Student: The target is an archaeal SpoVG family protein, with this sequence: MNITEVKIRKYENNATKGFASITFDDALVITGLTILEGKNGLFVSMPQTKGKDAEGKERWFDVCFPTSKEGRQAITDAVLEAYNKEAGSKKGIGRK

The starting design is a 91-residue minibinder: GNYVNIEVTLKNGGQEITIEIEIDDDKVTVTVNGEEYEFELEEDEENEYVPAEVADIDDDRVVEYADQEDDFYVQVMEDKDGNIYVLIRKL

Predicted complex (target, then binder):
Amino acid sequence: MNITEVKIRKYENNATKGFASITFDDALVITGLTILEGKNGLFVSMPQTKGKDAEGKERWFDVCFPTSKEGRQAITDAVLEAYNKEAGSKKGIGRK
Amino acid sequence: GNYVNIEVTLKNGGQEITIEIEIDDDKVTVTVNGEEYEFELEEDEENEYVPAEVADIDDDRVVEYADQEDDFYVQVMEDKDGNIYVLIRKL
Repeated sequence: MNITEVKIRKYENNATKGFASITFDDALVITGLTILEGKNGLFVSMPQTKGKDAEGKERWFDVCFPTSKEGRQAITDAVLEAYNKEAGSKKGIGRK
Repeated sequence: GNYVNIEVTLKNGGQEITIEIEIDDDKVTVTVNGEEYEFELEEDEENEYVPAEVADIDDDRVVEYADQEDDFYVQVMEDKDGNIYVLIRKL
């Protein structure tokens, strides 16, 4: 799978710095990726949804995720490259 | 490593909420203002989670704290109703 497009919506609220969508092979779009600031810089979390764990308690879970470090790094690099090129966006922009 | 300790203090409308997260191998202890919650991280069980519905990704949560370590990442989140969620994902 090849990343063919990345779209960024900059939005700053605490640890959140923006949202992203990724298109693979011009055929599949994954939306809802979040750009987060950690102690060692920015990283990318996968789309998440609220569900229930085995005990029935509410938790947030990744909807999808890379199965390798190389896959995670490819997504991270593509999203952060696009994020750094998308200067100037401000709060109040949703990820729709 | 086998042991991680994270302490986060959140301010919500002038109130402080202290969250301590300890991860020892797969055992996680979360303490919220002194009250402990304990659970284990198991990859198979987390992969068996089935969302009740694909939710609208335009949710109203705020990520108050985030960090990525070599073996996992952590997010501490709060929704509009004041519910606090701690997400820990093994990498």

Where is the site?

Tutor: It lies mostly on the target's strands, including Leu36, Phe43, Ser45, Gln48 and the stretch from Lys57 to Asp62, with nearby loops and helical Arg72. All structures and outcomes here are computed predictions, not measurements. The starting design has no reliable pose on the target.

Student: The first trial makes Glu48Leu, Arg61Lys and Leu87Arg in the binder's strands. Does it bind better or worse?

Tutor: Worse, by prediction. Neither version settles into a dependable pose, so contacts cannot say why. We stay with the start.

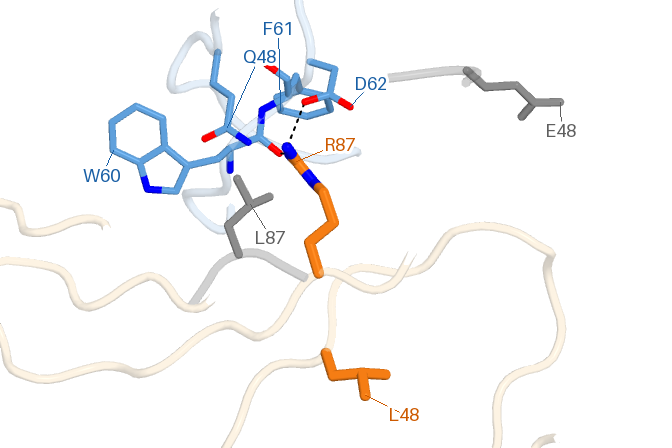
Leu87Arg and Glu48Leu with target Gln48, Trp60, Phe61 and Asp62; in close-ups, old side chains are gray, new ones orange and target residues blue. The close-ups each come from a single predicted structure, whose polar contacts are dashed; a bond that most other predictions lack is treated as absent in the text.

Student: Could Tyr49Phe, Glu64Tyr and Glu69Lys boost binding?

Tutor: No, they are predicted to reduce it. Again there is no trustworthy pose to interpret, and the start stands.

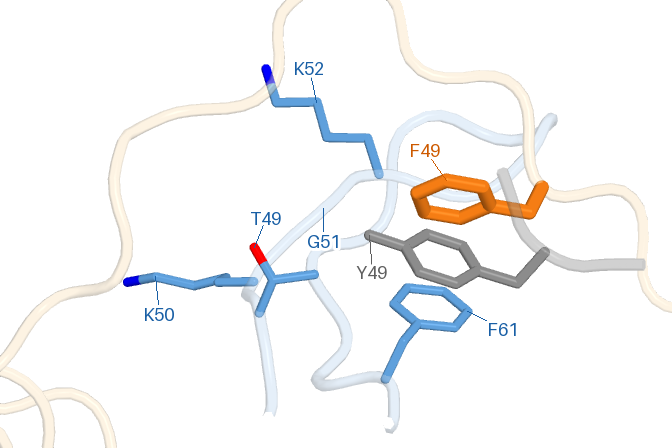
Tyr49Phe with target Lys50, Lys52 and Phe61.

Student: Glu64Tyr, Tyr73Glu and Leu87Arg: keep or toss?

Tutor: Keep; predicted binding improves, and a pose emerges. On the binder's strands, Tyr64 rests against target Asn14, while Glu73 touches target Phe43 and hydrogen-bonds to Ser45. Arg87 lies along target Gln48, Trp60 and Phe61, bonds to the Trp60 backbone and forms a salt bridge with Asp62. Arginine's length and charge plausibly suit that aromatic and acidic patch, though the credit is shared.

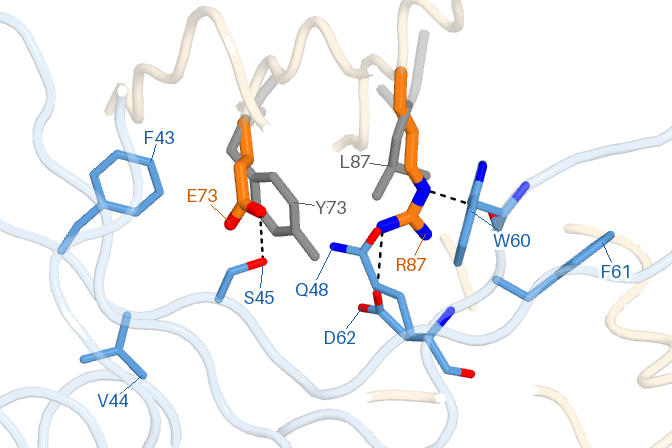
Tyr73Glu and Leu87Arg with target Phe43, Ser45, Trp60 and Asp62.

Student: Would Glu48Leu, Arg61Lys and Glu78Thr hurt the best design so far?

Tutor: No, they should help, and they carry forward. Leu48 gives up a faint contact with target Phe61, Lys61 keeps arginine's hydrogen bond to target Gln48, and position 78 has no lasting contact either way. The pose shifts: binder Asn47 reaches target Arg59 and the Trp60 backbone, and binder Asp59 bonds to target Tyr11. The gain may come from that repositioning.

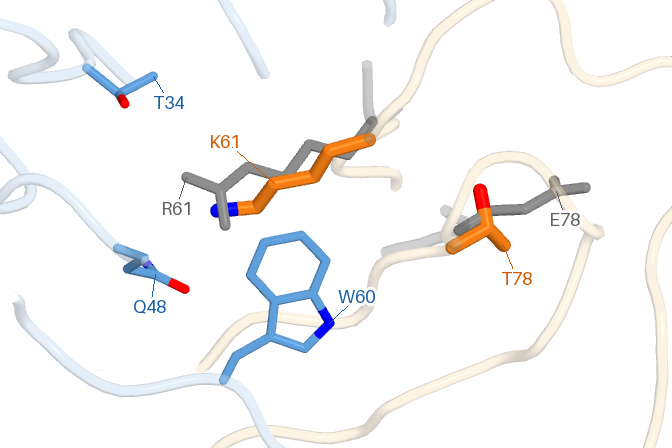
Arg61Lys and Glu78Thr with target Thr34, Gln48 and Trp60.

Student: Suppose I order Tyr64Ile alone. Better or worse?

Tutor: Worse; predicted binding drops, so Tyr64 stays. Its ring lies against target Asn14, whereas isoleucine only grazes Asn14 and Ala15. Binder Asp59 also loses its bond to target Tyr11, and new contacts elsewhere do not compensate. A broad ring probably covers this loop better than a short, branched side chain.

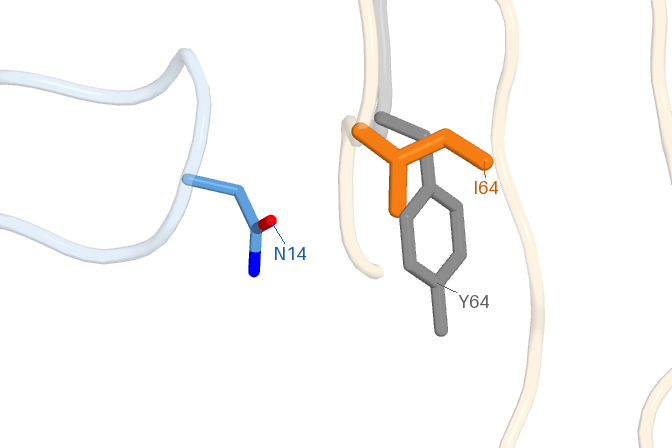
Tyr64Ile with target Asn14.

Student: Could Asn5Lys, Val50Lys and Gln75Tyr strengthen binding?

Tutor: Yes, the prediction improves, and all are kept. Neither lysine makes steady contact. On its strand, Tyr75 retains glutamine's contact with target Leu36 and hydrogen bond to Ser45, trading a bond to Gln48 for packing against Ser45. A ring with a hydroxyl suits such a mixed surface, but its effect is not isolated. Binder Asp44 and Glu46 also engage target Arg59, with Glu46 taking over from Asn47 at the Trp60 backbone.

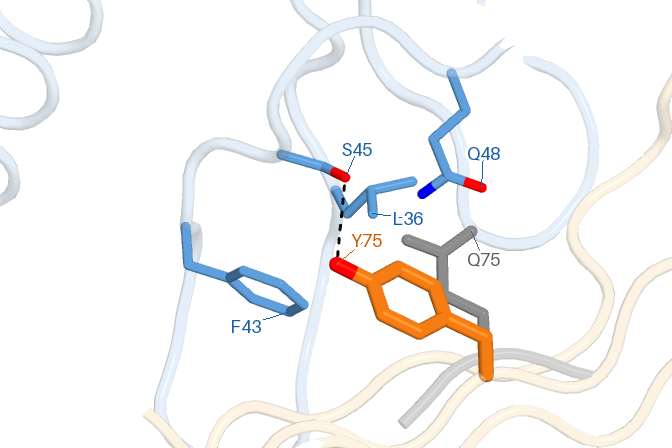
Gln75Tyr with target Leu36, Phe43, Ser45 and Gln48.

Student: Keep or toss Asp59Glu, Glu69Tyr and Asp79Tyr?

Tutor: Toss; predicted binding falls sharply. In the binder's loops, Glu59 loses aspartate's hydrogen bonds to target Tyr11 and Asn13, and Tyr69 loses the salt bridge to target Lys39. Tyr79 packs against target Lys50 and Trp60 but gives up the charge pairing with that lysine. The added packing seems a poor exchange for these polar links.

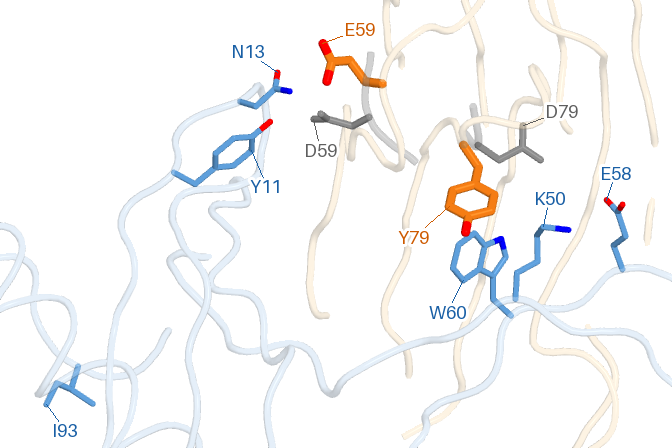
Asp79Tyr and Asp59Glu with target Tyr11, Asn13, Lys50 and Trp60.

Student: Would Glu73Asp, Arg89Ser and Leu91Glu weaken the hold?

Tutor: Yes, they are predicted to, so they are dropped. Asp73 loses glutamate's light contacts, and Ser89 loses the salt bridge to target Asp62. Terminal Glu91 pairs with target Arg72, where leucine had packed, but binder Asp44 and Glu46 let go of target Arg59. The new bridge apparently cannot cover the losses.

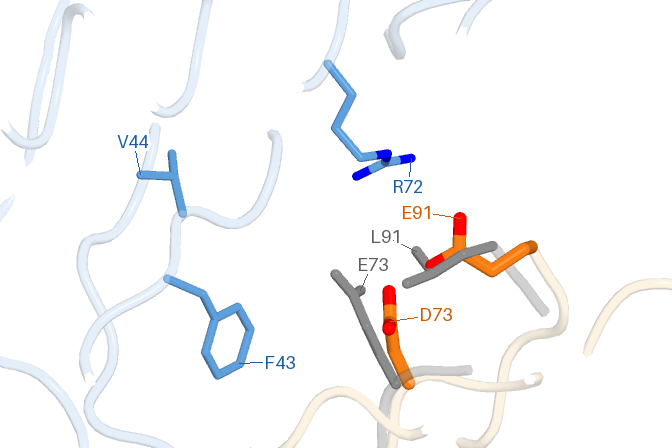
Glu73Asp and Leu91Glu with target Phe43, Val44 and Arg72.

Student: Is a variant with Val63Pro, Ala66Glu and Asn83Lys better or worse?

Tutor: Far worse in the prediction, with no reliable pose left. Val63 makes a backbone hydrogen bond with target Ala15, and proline, lacking a backbone NH, fits strands poorly. Ala66 nestles against target Leu36 and Phe43, an unwelcoming place for a charge. Either could explain the fall; Asn83 only brushed target Glu58.

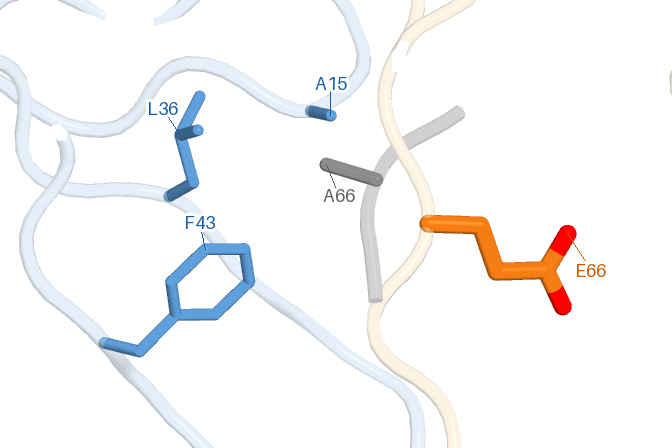
Ala66Glu, laid onto the earlier design's pose, with target Ala15, Leu36 and Phe43.

Student: Might Glu69Asp, Arg87Tyr and Arg89Lys boost binding?

Tutor: No, a large drop is predicted. The shorter Asp69 loses target Lys39. Lys89 preserves its salt bridge with target Asp62, but Tyr87, though packed against target Gln48 and Trp60, offers Asp62 only a hydrogen bond. The pose shifts, and binder Glu46 loses target Arg59 and the Trp60 backbone. Weakened charge pairing may be responsible.

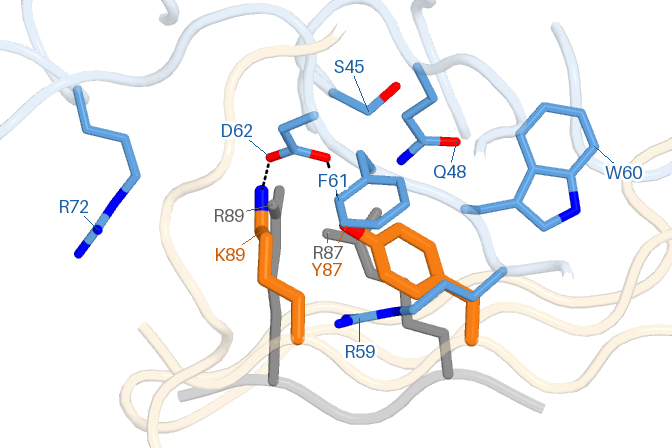
Arg87Tyr and Arg89Lys with target Gln48, Trp60, Asp62 and Arg72.

Student: Asn47Val by itself: keep or toss?

Tutor: Keep; modelled binding improves. Neither residue holds a steady contact with the target, so contacts do not explain it. Valine favors strands and might stabilize this one, but that is conjecture.

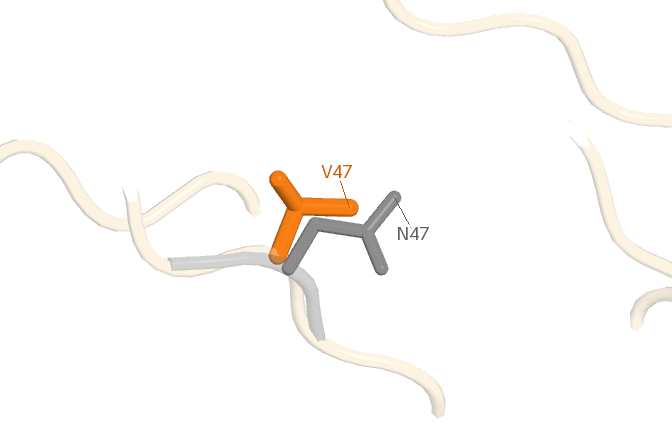
Asn47Val, with no target residue close enough to be drawn.

Student: Would Asp79Asn, Arg87Tyr and Leu91Arg hurt?

Tutor: Yes, severely by prediction, and the pose becomes unreliable. The replacements remove the charges that paired with target Lys50 and Asp62, and put a positive charge where leucine met target Arg72. Each could contribute.

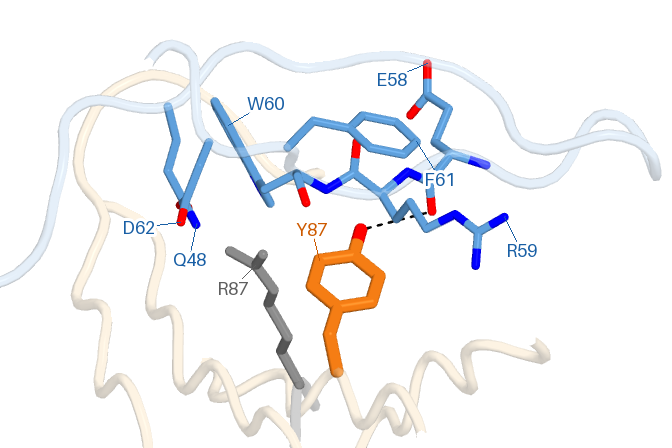
Arg87Tyr with target Gln48, Trp60, Phe61 and Asp62.

Student: If I order Tyr75Gln, Tyr85Val and Arg87Met, is binding better or worse?

Tutor: Predicted binding is worse. Gln75 still reaches target Leu36 and Ser45. Tyr85 spread across target Glu58, Arg59 and Trp60, whereas valine just skims Trp60. Met87 touches target Gln48 but cannot pair with Asp62, and the binder's salt bridges to target Arg59 vanish. This target strand seems to need both coverage and charge.

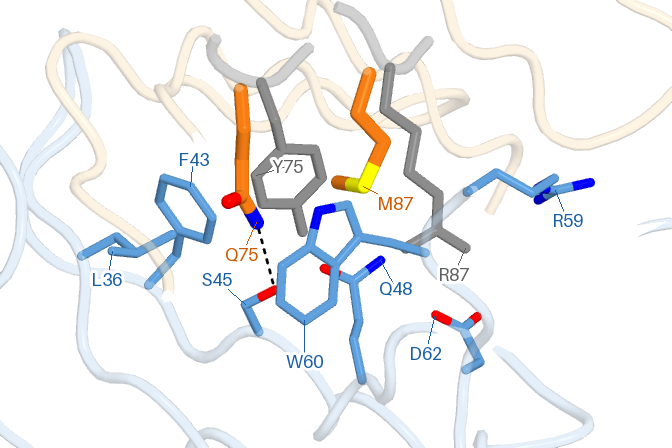
Tyr75Gln and Arg87Met with target Leu36, Ser45, Gln48 and Asp62.

Student: Could Asp59Ala, Asp60Ala and Gln68Leu improve binding?

Tutor: No, they are expected to reduce it greatly, leaving no dependable pose. Alanine cannot make Asp59's side-chain bonds to target Tyr11 and Asn13, a plausible cause. However, Asp60 lightly touched target Trp60 and Gln68 lay against target Phe43, so the blame is uncertain.

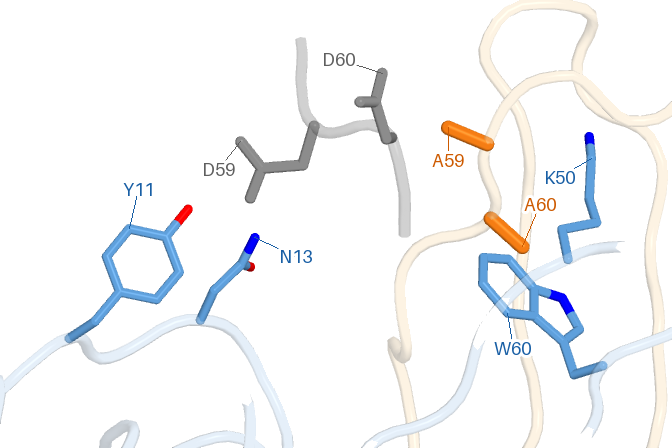
Asp59Ala and Asp60Ala, laid onto the earlier design's pose, with target Tyr11, Asn13 and Trp60.

Student: Ala66Leu, Arg87Ile and Leu91Glu: keep or toss?

Tutor: Toss; predicted binding is much worse, with no credible pose. Leucine may crowd target Leu36 and Phe43 where alanine fitted, and isoleucine cannot make Arg87's polar links to target Gln48 and Asp62. Glu91's part is unclear.

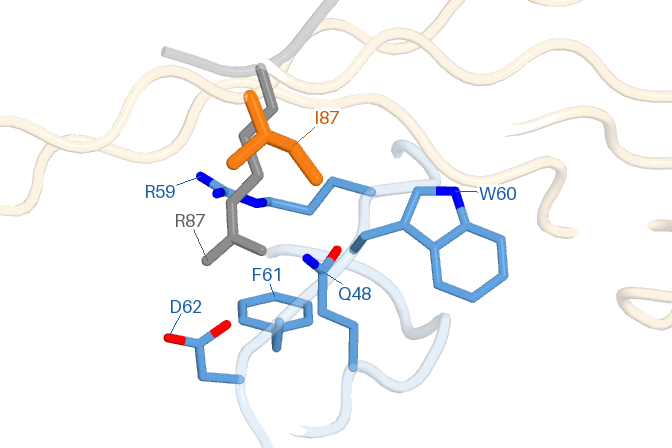
Arg87Ile, laid onto the earlier design's pose, with target Gln48, Trp60 and Asp62.

Student: Would Asp67Phe, Glu73Leu and Arg87Tyr harm binding?

Tutor: Yes, the predicted loss is large. Phe67 still touches target Lys39 but loses the hydrogen bond to its backbone, and Leu73 only brushes target Arg72. Tyr87 again reduces the salt bridge with target Asp62 to a hydrogen bond, and binder Glu46 loses its bridge to target Arg59. Losing these polar anchors probably outweighs the contacts gained elsewhere.

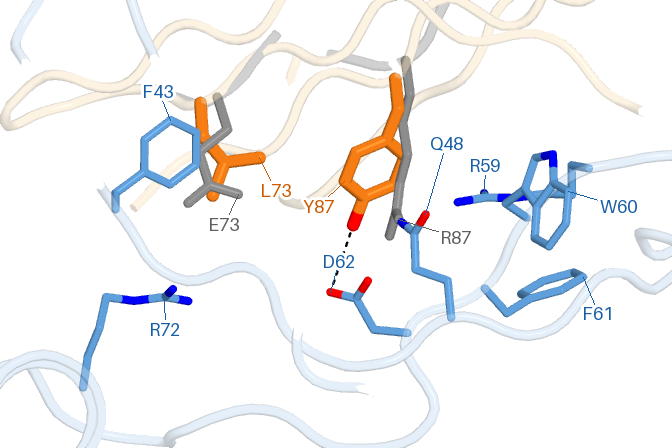
Arg87Tyr and Glu73Leu with target Phe43, Gln48, Asp62 and Arg72.

Student: And Glu46Gln, Lys61Arg and Glu73Gln: better or worse than the best design so far?

Tutor: Better; predicted binding improves, and they are kept. Gln46 gives up the salt bridge to target Arg59 but still packs against Arg59 and Trp60 and bonds to the Trp60 backbone, suggesting its charge is dispensable. Arg61 swaps lysine's hydrogen bond to target Gln48 for packing. Gln73 rests on target Phe43, which glutamate barely reached; a neutral amide may sit more comfortably against that ring. A few contacts elsewhere fade, and no single replacement can claim the gain.

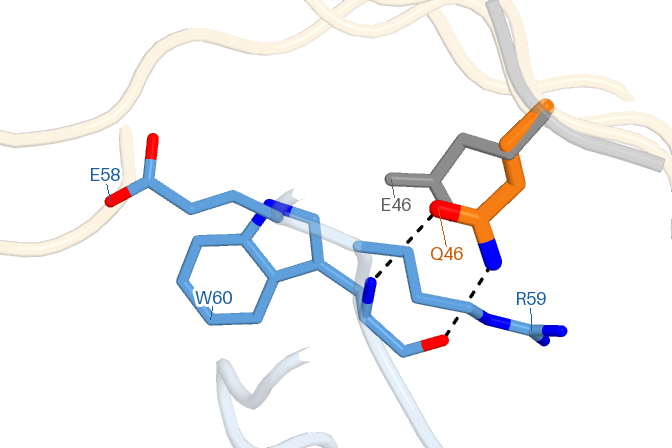
Glu46Gln with target Glu58, Arg59 and Trp60.

Student: Which design is best overall?

Tutor: That one, predicted to bind far better than the start, with a confidently modelled interface: GNYVKIEVTLKNGGQEITIEIEIDDDKVTVTVNGEEYEFELEEDEQVLYKPAEVADIDDDRVVYYADQEDDFQVYVMTDKDGNIYVRIRKL

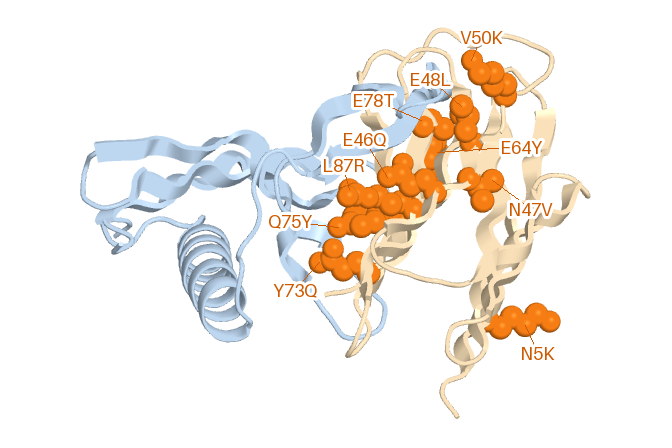
The whole final complex, with the target pale blue, the binder pale orange and side chains that differ from the start as orange spheres.

Student: So what does this target want from a binder?

Tutor: The predictions favor long or aromatic side chains around target Arg59 and Trp60, supplied by binder Gln46, Arg61, Met77 and Tyr85. They also favor matched charges: binder Arg87 and Arg89 for target Asp62, Asp44 for target Arg59, and Asp79 for target Lys50.

Around target Leu36, Phe43 and Ser45, they favor a small Ala66, neutral Gln68 and Gln73, and Tyr75 with its hydroxyl. Toward the target's loops, they favor Tyr64's ring against Asn14, Val63's backbone bond with Ala15, and short acids, Asp59 for Tyr11 and Asn13 and Asp67 for the Lys39 backbone.

They disfavor proline at binder position 63, bulk or charge at 66, uncharged replacements for Arg87, and trading polar anchors for hydrophobic packing. Most of that evidence comes from combined replacements; only the preferences for Tyr64 over isoleucine and Val47 over asparagine are isolated.